# Fitting a nanobody to a Paenibacillaceae carrier domain

The site on this carrier domain-containing protein from Paenibacillaceae mixes aliphatic side chains with acidic ones, spread over helices and loops. A binder has to shield the greasy surface from water without stranding the neighboring carboxylates, which are costly to bury without a partner.

The target sequence: MSMAAEALTGKVVDIIAGIANRPAAETSAGHSLAEDLGIDSILMLELLARLEEEFGFELEIDDLRPEKLRSVEAVVRFVREKAGS

The starting nanobody: EVQLLESGGGEVQPGGSLRLSCAASGFTLSTGVNSWYRQAPGKQREWVSTIFSSGRARYAESVKGRFTISRDNAKNTLYLQMSSLRAEDTAVYYCATKLYDPDGEDGGVFVDYWGQGTLVTVKP

Structure prediction before any mutation:
């Protein structure tokens, strides 16, 4: 695992934790955005906007899928895919 | 009840302009991802443009520089400003919204809602 890949993961976790108003240290890969972190309709859209800004990618309508956005680890994979390897 | 109602379609000359409106009720547009699609006779529905809650807009290559998507949050209305219209822009235009539902069985899903469409005809 490269240092860049580890840094990307940490950054995504920090953003998710901030949006959910929780400490990053208490946010784990297995957490569900909706069920565990309480991310609702408004917070989900804020999260997506923050990710676009932070990682410089452009969302596509087809990216809005549960398998990409359901959990912390899914979001990390999604951002890694959009930002390249 | 979520509803989307398009208006503003009609006949226009080549090179002309038209503004489509989509009035939303039952939800706030800015809590969703709002799009325009179009379907010409005998063709598949195609994506035209999307505006995200942040205000960031995306456009199909065929309409870039000619169409502008915008949202008026005070009126809860989505717009598509069309200019430099061409015969190939003739289609029924649909307003659509994806809304995130956090109560979905899999920990949240996006649900699609569609309007009924408004016809735009660009005269030969």

All structures and changes in binding described here are computed, and none has been measured. Each design is made from, and compared with, the best one so far, called the parent sequence. Numbering is sequential along each chain rather than by an antibody scheme.

## 1. T31L and V33I

With T31L and V33I in CDR1, the design comes out ahead in the prediction. The starting nanobody cannot be placed reliably on the target, whereas now Leu31 rests against target Ile42, and Ile33 against target Leu45 and Leu64. The added hydrocarbon plausibly gives the loop a foothold, though the two contributions cannot be separated. Both substitutions are kept.

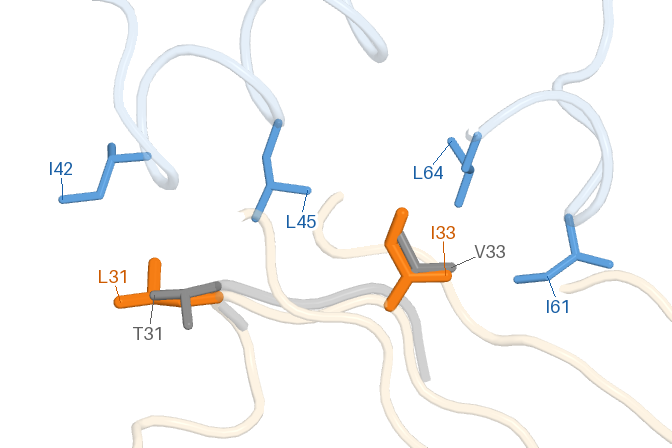
T31L and V33I with target Ile42, Leu45, Ile61 and Leu64, showing old side chains in gray, new ones in orange and target residues in blue. Dashes in these pictures mark polar contacts in a single prediction; the text follows the consensus of the predictions, so the two can differ.

## 2. L31W and F52W

Combining L31W in CDR1 with F52W in CDR2 gives a better predicted binder, which becomes the parent sequence. Trp31 meets target Ile42 as leucine did. Where Phe52 reached only target Leu59, Trp52 also covers Glu60 and Leu64, so its broader ring is a plausible but unproven source of the gain. Elsewhere, binder Phe110 picks up target Leu45, and binder Lys98 loses Leu64.

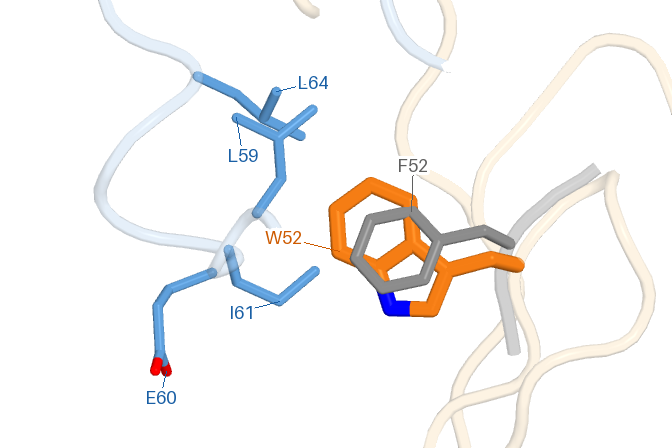
F52W beside target Leu59, Glu60, Ile61 and Leu64.

## 3. R58Q

The predicted effect of R58Q in CDR2 is positive, and it is carried forward. Arg58 formed a salt bridge with target Glu60; Gln58 instead hydrogen-bonds to the backbone of target Leu59, while binder Thr50 settles against target Ile61. Exposed ion pairs often contribute little, and a shorter side chain holding the main chain may seat the loop more snugly.

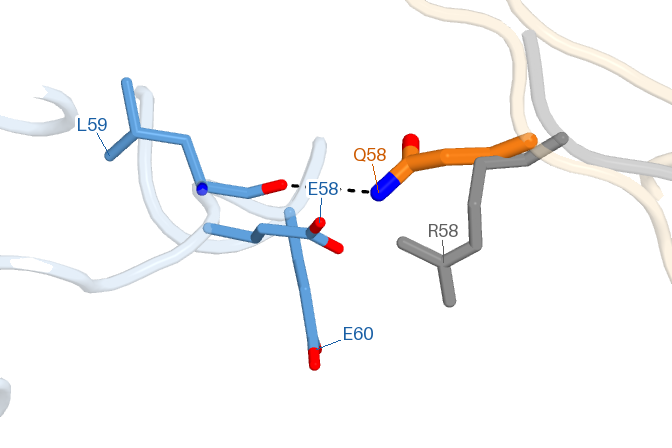
R58Q with target Glu58, Leu59 and Glu60.

## 4. W31R and Q58Y

W31R in CDR1 and Q58Y in CDR2 put the design far behind in the prediction, and neither is kept. No dependable binding arrangement emerges. Presumably arginine is a poor partner for target Ile42, or tyrosine cannot reproduce the glutamine's bond to target Leu59, or both.

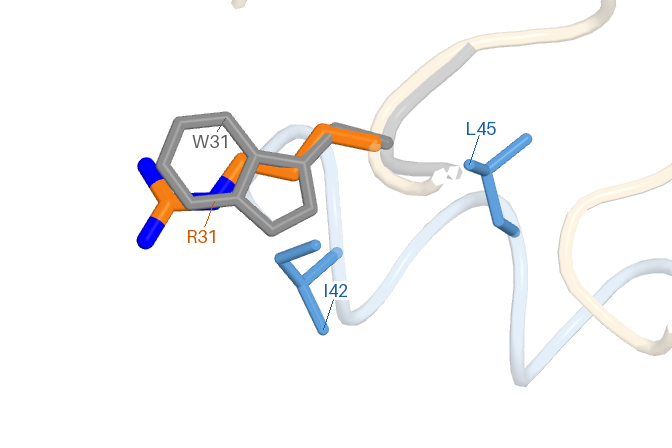
W31R near target Ile42 and Leu45.

## 5. K98W

K98W in CDR3 is expected to help and joins the parent sequence. Lys98 lay against target Ile61, while Trp98 spans both Ile61 and Leu64. Binder Phe110 also gains target Leu48. Replacing a charge with a large ring beside these aliphatic residues apparently outweighs the loss of backbone hydrogen bonds linking binder Arg56 to target Leu59 and binder Tyr100 to target Ser41.

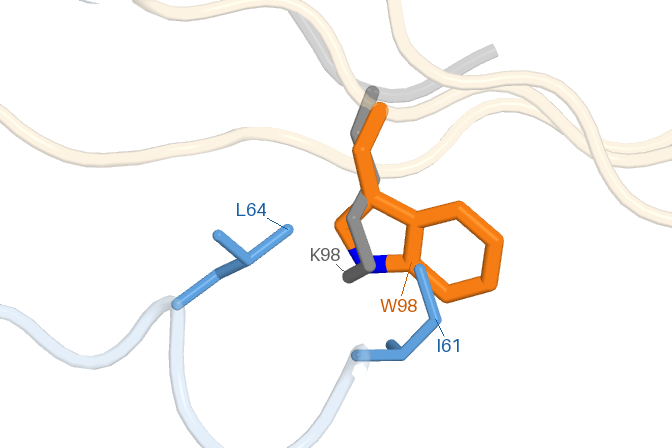
K98W with target Ile61 and Leu64.

## 6. T28S and D106E

The design carrying T28S in CDR1 and D106E in CDR3 is superior by the score, so both stay. Their own contacts do not explain why: position 28 has no lasting contact with either side chain, and both acids at 106 only graze target Arg70. Elsewhere, binder Trp52 adds target Ile61, and binder Arg56 recovers its bond to the Leu59 backbone.

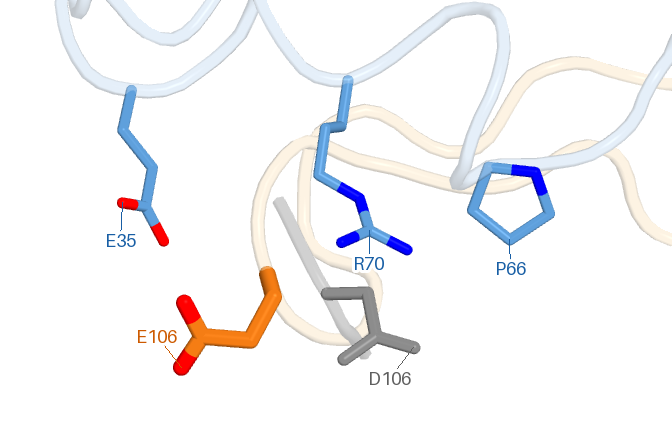
D106E with target Glu35, Pro66 and Arg70.

## 7. G104S and E105P

G104S and E105P in CDR3 leave the prediction essentially level, and the parent sequence stands. Neither position engages the target steadily, before or after. Both substitutions restrict backbone freedom, which this stretch seems to tolerate without benefit.

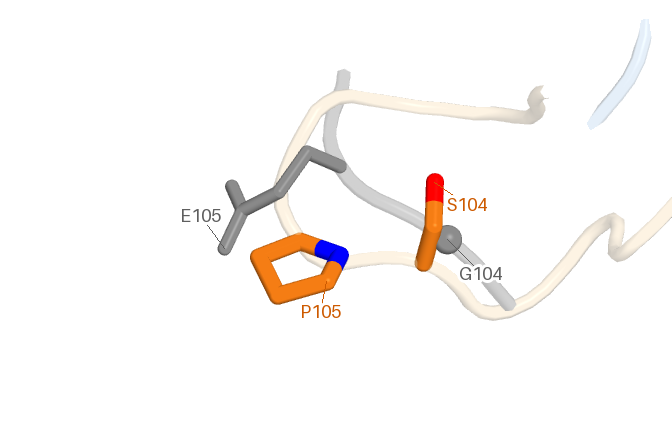
G104S and E105P, with no target residue close enough to draw.

## 8. G104S

G104S alone makes no appreciable difference to predicted binding and is not adopted. Like the glycine, the serine finds no steady partner on the target. Comparison with design 7 suggests that E105P is also roughly neutral in this background.

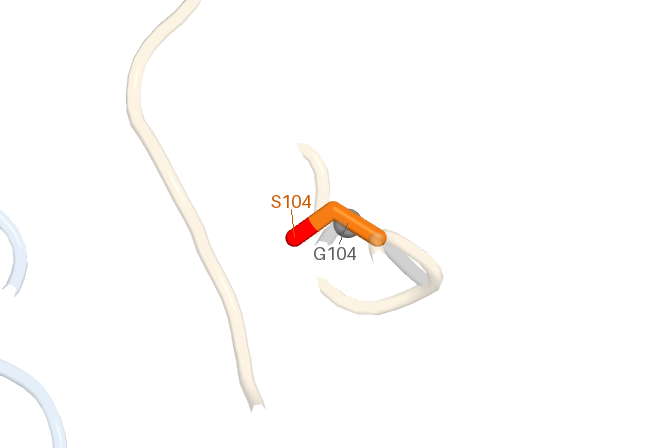
G104S, with no target residue within drawing distance.

## 9. W52F and W98K

Making W52F in CDR2 together with W98K in CDR3 yields a much poorer predicted binder, so the tryptophans remain. Phe52 keeps target Leu59 but gives up Glu60, Ile61 and Leu64, and binder Phe110 loses target Leu48. Lys98 still reaches target Ile61 and Leu64, although a thin, charged chain probably covers them less well. Design 5 independently supports Trp98; the share owed to Trp52 is uncertain.

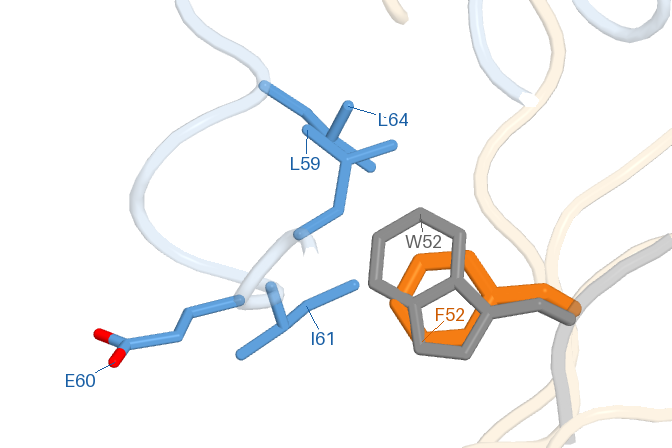
W52F beside target Leu59, Glu60, Ile61 and Leu64.

## 10. I33V and Y100H

The pair I33V in CDR1 and Y100H in CDR3 has a strongly negative predicted effect and is dropped. In the parent sequence, Ile33 contacts target Leu45 and Leu64, while Tyr100 lies over target Asp40, Ser41 and Met44. The variant has no reliable placement. A shorter aliphatic chain and a smaller, more polar ring could each erode that packing.

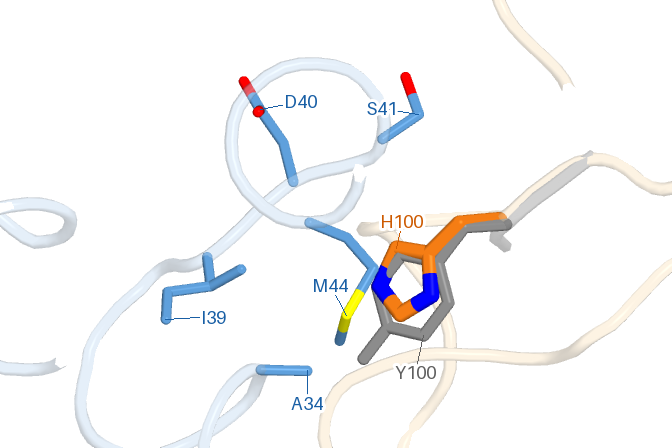
Y100H laid onto the earlier design's pose, with target Ala34, Ile39, Asp40, Ser41 and Met44.

## 11. W31L, S35G, S53G and E105P

With W31L and S35G in CDR1, S53G in CDR2 and E105P in CDR3, the design comes out ahead in the prediction and becomes the parent sequence. Trp31 had come to merely brush target Ile42 and Leu45, whereas Leu31 packs against Ile42. Gly35 gives up a marginal contact with target Ile61, Gly53 only skims the Leu45 that serine pressed against, and Pro105 has no steady partner.

Binder Tyr100 also regains its backbone hydrogen bond to target Ser41. Trimming side chains may let the loops settle more comfortably, but no single substitution can take the credit.

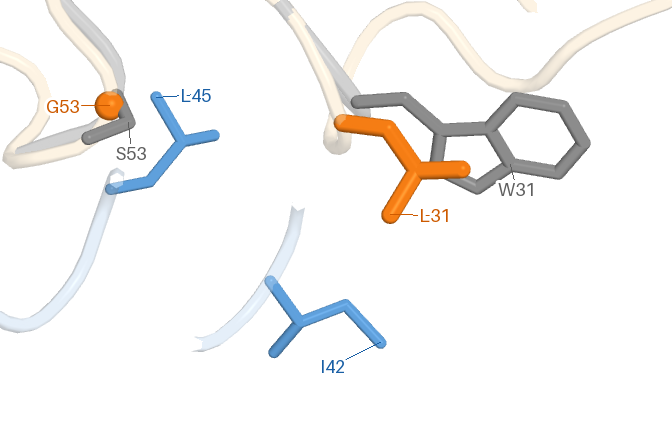
W31L and S53G with target Ile42 and Leu45.

## 12. Y100I

Y100I in CDR3 is expected to hurt considerably, and the tyrosine is retained. Ile100 still contacts target Ser41 and Met44, but loses Asp40 and the backbone hydrogen bond to Ser41. Binder Pro102 also leaves Asp40, and binder Arg56 releases the target Leu59 backbone. A short, β-branched side chain probably cannot support the loop as the flat ring does.

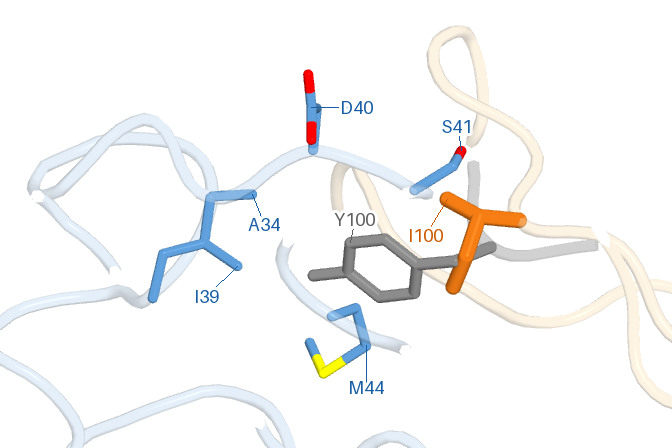
Y100I among target Ala34, Ile39, Asp40, Ser41 and Met44.

## 13. T50V and Y100M

Pairing T50V in CDR2 with Y100M in CDR3 is far inferior by the score, leaving the parent sequence unchanged. Val50 makes fuller contact with target Ile61 than threonine did, and Met100 preserves the tyrosine's partners and backbone bond, so local contacts do not explain the drop. As in design 12, however, binder Pro102 loses target Asp40 and binder Arg56 its bond to Leu59. That hints at an indirect role for the ring, though T50V may contribute.

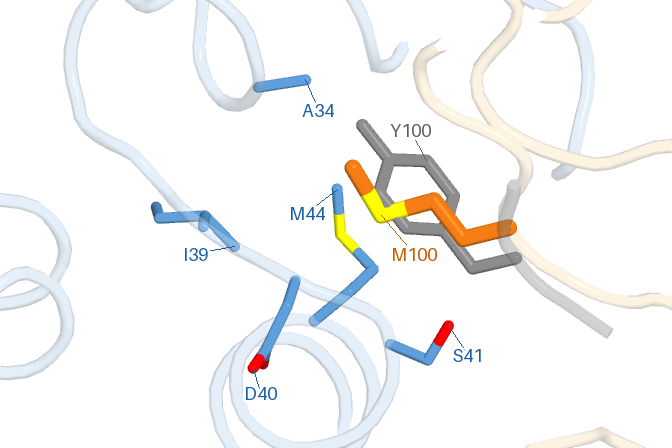
Y100M with target Ala34, Ile39, Asp40, Ser41 and Met44.

## 14. I33V and Y100L

I33V in CDR1 with Y100L in CDR3 falls far behind in the prediction and is set aside. Val33 keeps target Leu64 but trades Leu45 for Ile61, which binder Trp52 loses. Leu100 maintains the tyrosine's contacts, yet binder Pro102 again parts from target Asp40. Either substitution could be responsible, but touching the same residues seems insufficient to replace tyrosine.

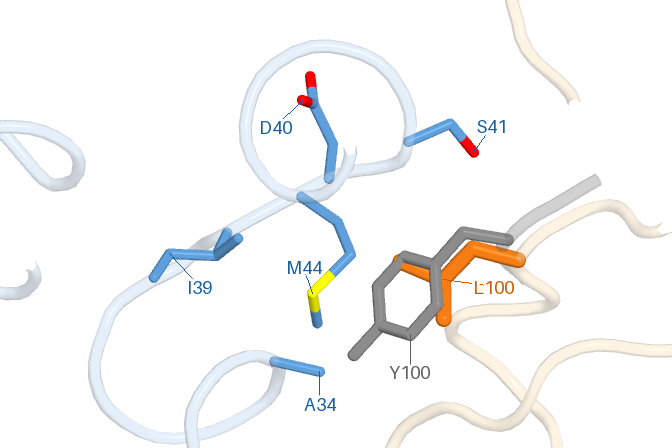
Y100L near target Ala34, Ile39, Asp40, Ser41 and Met44.

## 15. L31R, W52F, Q58Y and W98L

Together, L31R, W52F, Q58Y and W98L, spread across all three CDRs, make a much poorer predicted binder, and none is kept. The nanobody sits differently on the target. Arg31 has no steady contact where leucine met target Ile42, and Leu98 lies on target Leu45 instead of Ile61 and Leu64.

Binder Phe52 retains target Leu59 but otherwise shifts to Leu48, Ala49 and Glu52. Binder Tyr58 abandons the Leu59 backbone for target Ala49, Glu52 and Glu53, hydrogen-bonding to Glu52. These new contacts apparently cannot compensate for the old ones.

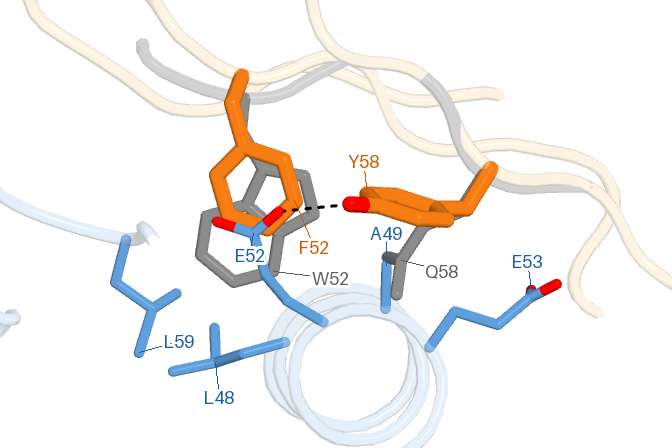
W52F and Q58Y, with the old binder laid onto the new pose, beside target Leu48, Ala49, Glu52, Glu53 and Leu59.

## 16. S30K and G32R

For S30K and G32R in CDR1, the predicted effect is sharply negative, and both are discarded. Ser30 and Gly32 each lightly touched target Leu45; with the replacements, no convincing complex forms in the model. Although the target is acidic overall, this spot is hydrophobic, and long cations may crowd it. Losing glycine could also strain the loop.

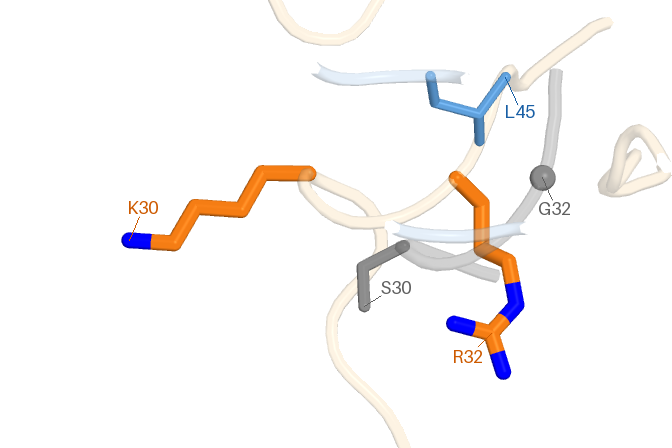
S30K and G32R near target Leu45.

## 17. Y100P

Y100P in CDR3 is greatly inferior by the score and is not carried forward. The nanobody can no longer be positioned with confidence. Proline removes the aromatic ring that covered target Asp40, Ser41 and Met44. It also constrains the main chain and lacks an amide hydrogen, which may disrupt the backbone bond to Ser41.

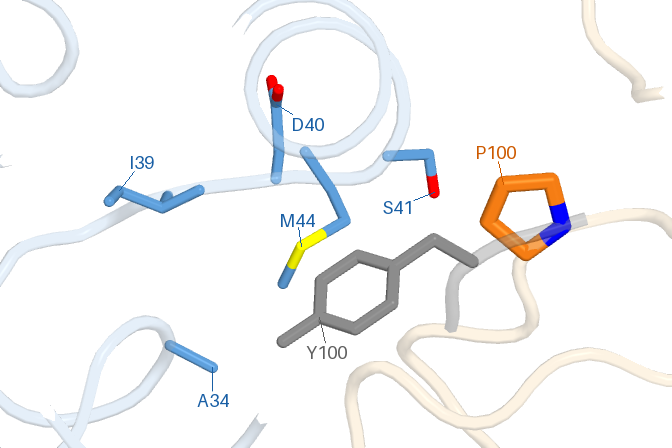
Y100P with target Ala34, Ile39, Asp40, Ser41 and Met44.

## 18. F110M

F110M in CDR3 comes out behind in the prediction, so phenylalanine stays. Phe110 contacts target Met44, Leu48, Leu64 and Leu69, of which Met110 keeps only Leu64. Binder Ile33 and Trp98 both lose Leu64, although binder Tyr100 gains target Ile39. A rigid ring seems to fill this hydrophobic patch, and support its neighbors, better than a flexible chain.

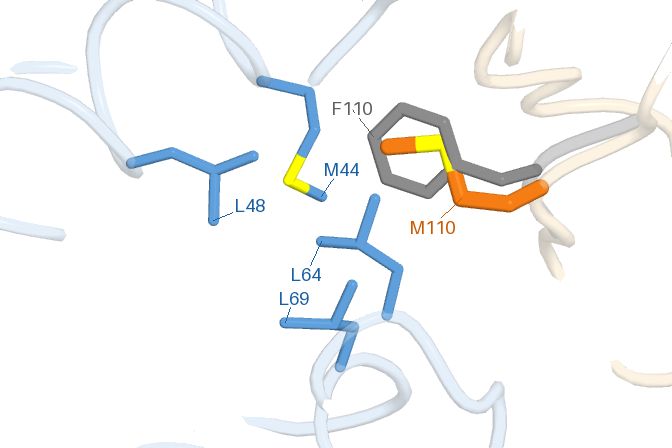
F110M among target Met44, Leu48, Leu64 and Leu69.

## What this target wants from a binder

The best design overall is design 11, a far better predicted binder than the start, with a confidently modelled interface. It carries T28S, T31L, V33I, S35G, F52W, S53G, R58Q, K98W, E105P and D106E.

Its sequence: EVQLLESGGGEVQPGGSLRLSCAASGFSLSLGINGWYRQAPGKQREWVSTIWGSGRAQYAESVKGRFTISRDNAKNTLYLQMSSLRAEDTAVYYCATWLYDPDGPEGGVFVDYWGQGTLVTVKP

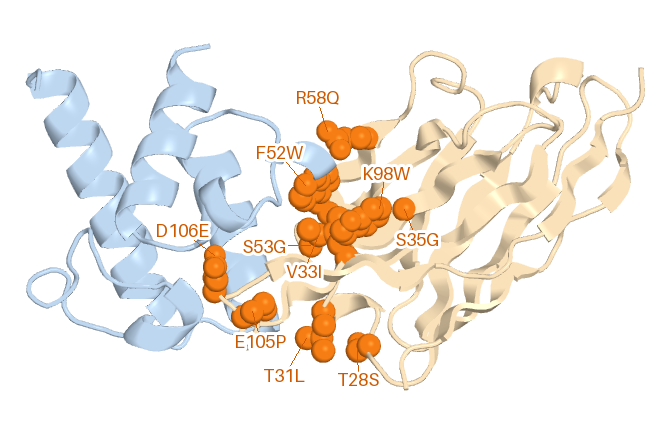
The final complex, with the target in pale blue, the binder in pale orange and side chains that differ from the start as orange spheres.

The predictions favor a hydrophobic center built around target Leu64, where binder Ile33, Trp52, Trp98 and Phe110 converge. Large aromatics suit binder positions 52, 98 and 110, with both tryptophans also covering target Ile61. Aliphatic Leu31 and Ile33 suit target Ile42 and Leu45, respectively. Tyrosine is preferred at binder position 100, over target Asp40, Ser41 and Met44. Every design replacing it fares much worse in the prediction, though only isoleucine and proline were tried alone.

Around that center, the models favor well-placed polar groups. Binder Gln58 and Arg56 hydrogen-bond to the target Leu59 backbone, and Arg56 pairs with target Glu52 and Glu58. In the final model, binder Glu106 makes a salt bridge and a backbone hydrogen bond with target Arg70, while binder Pro102 and Val109 rest on target Asp40 and Pro66.

The predictions argue against shrinking the central aromatics or exchanging them for aliphatic chains. On the less direct evidence of combined substitutions, they also disfavor valine at binder position 33, tyrosine at 58 and long positive side chains at 30 to 32. Charge appears useful where it has a specific partner, and the greasy surface is best met with closely fitting nonpolar side chains.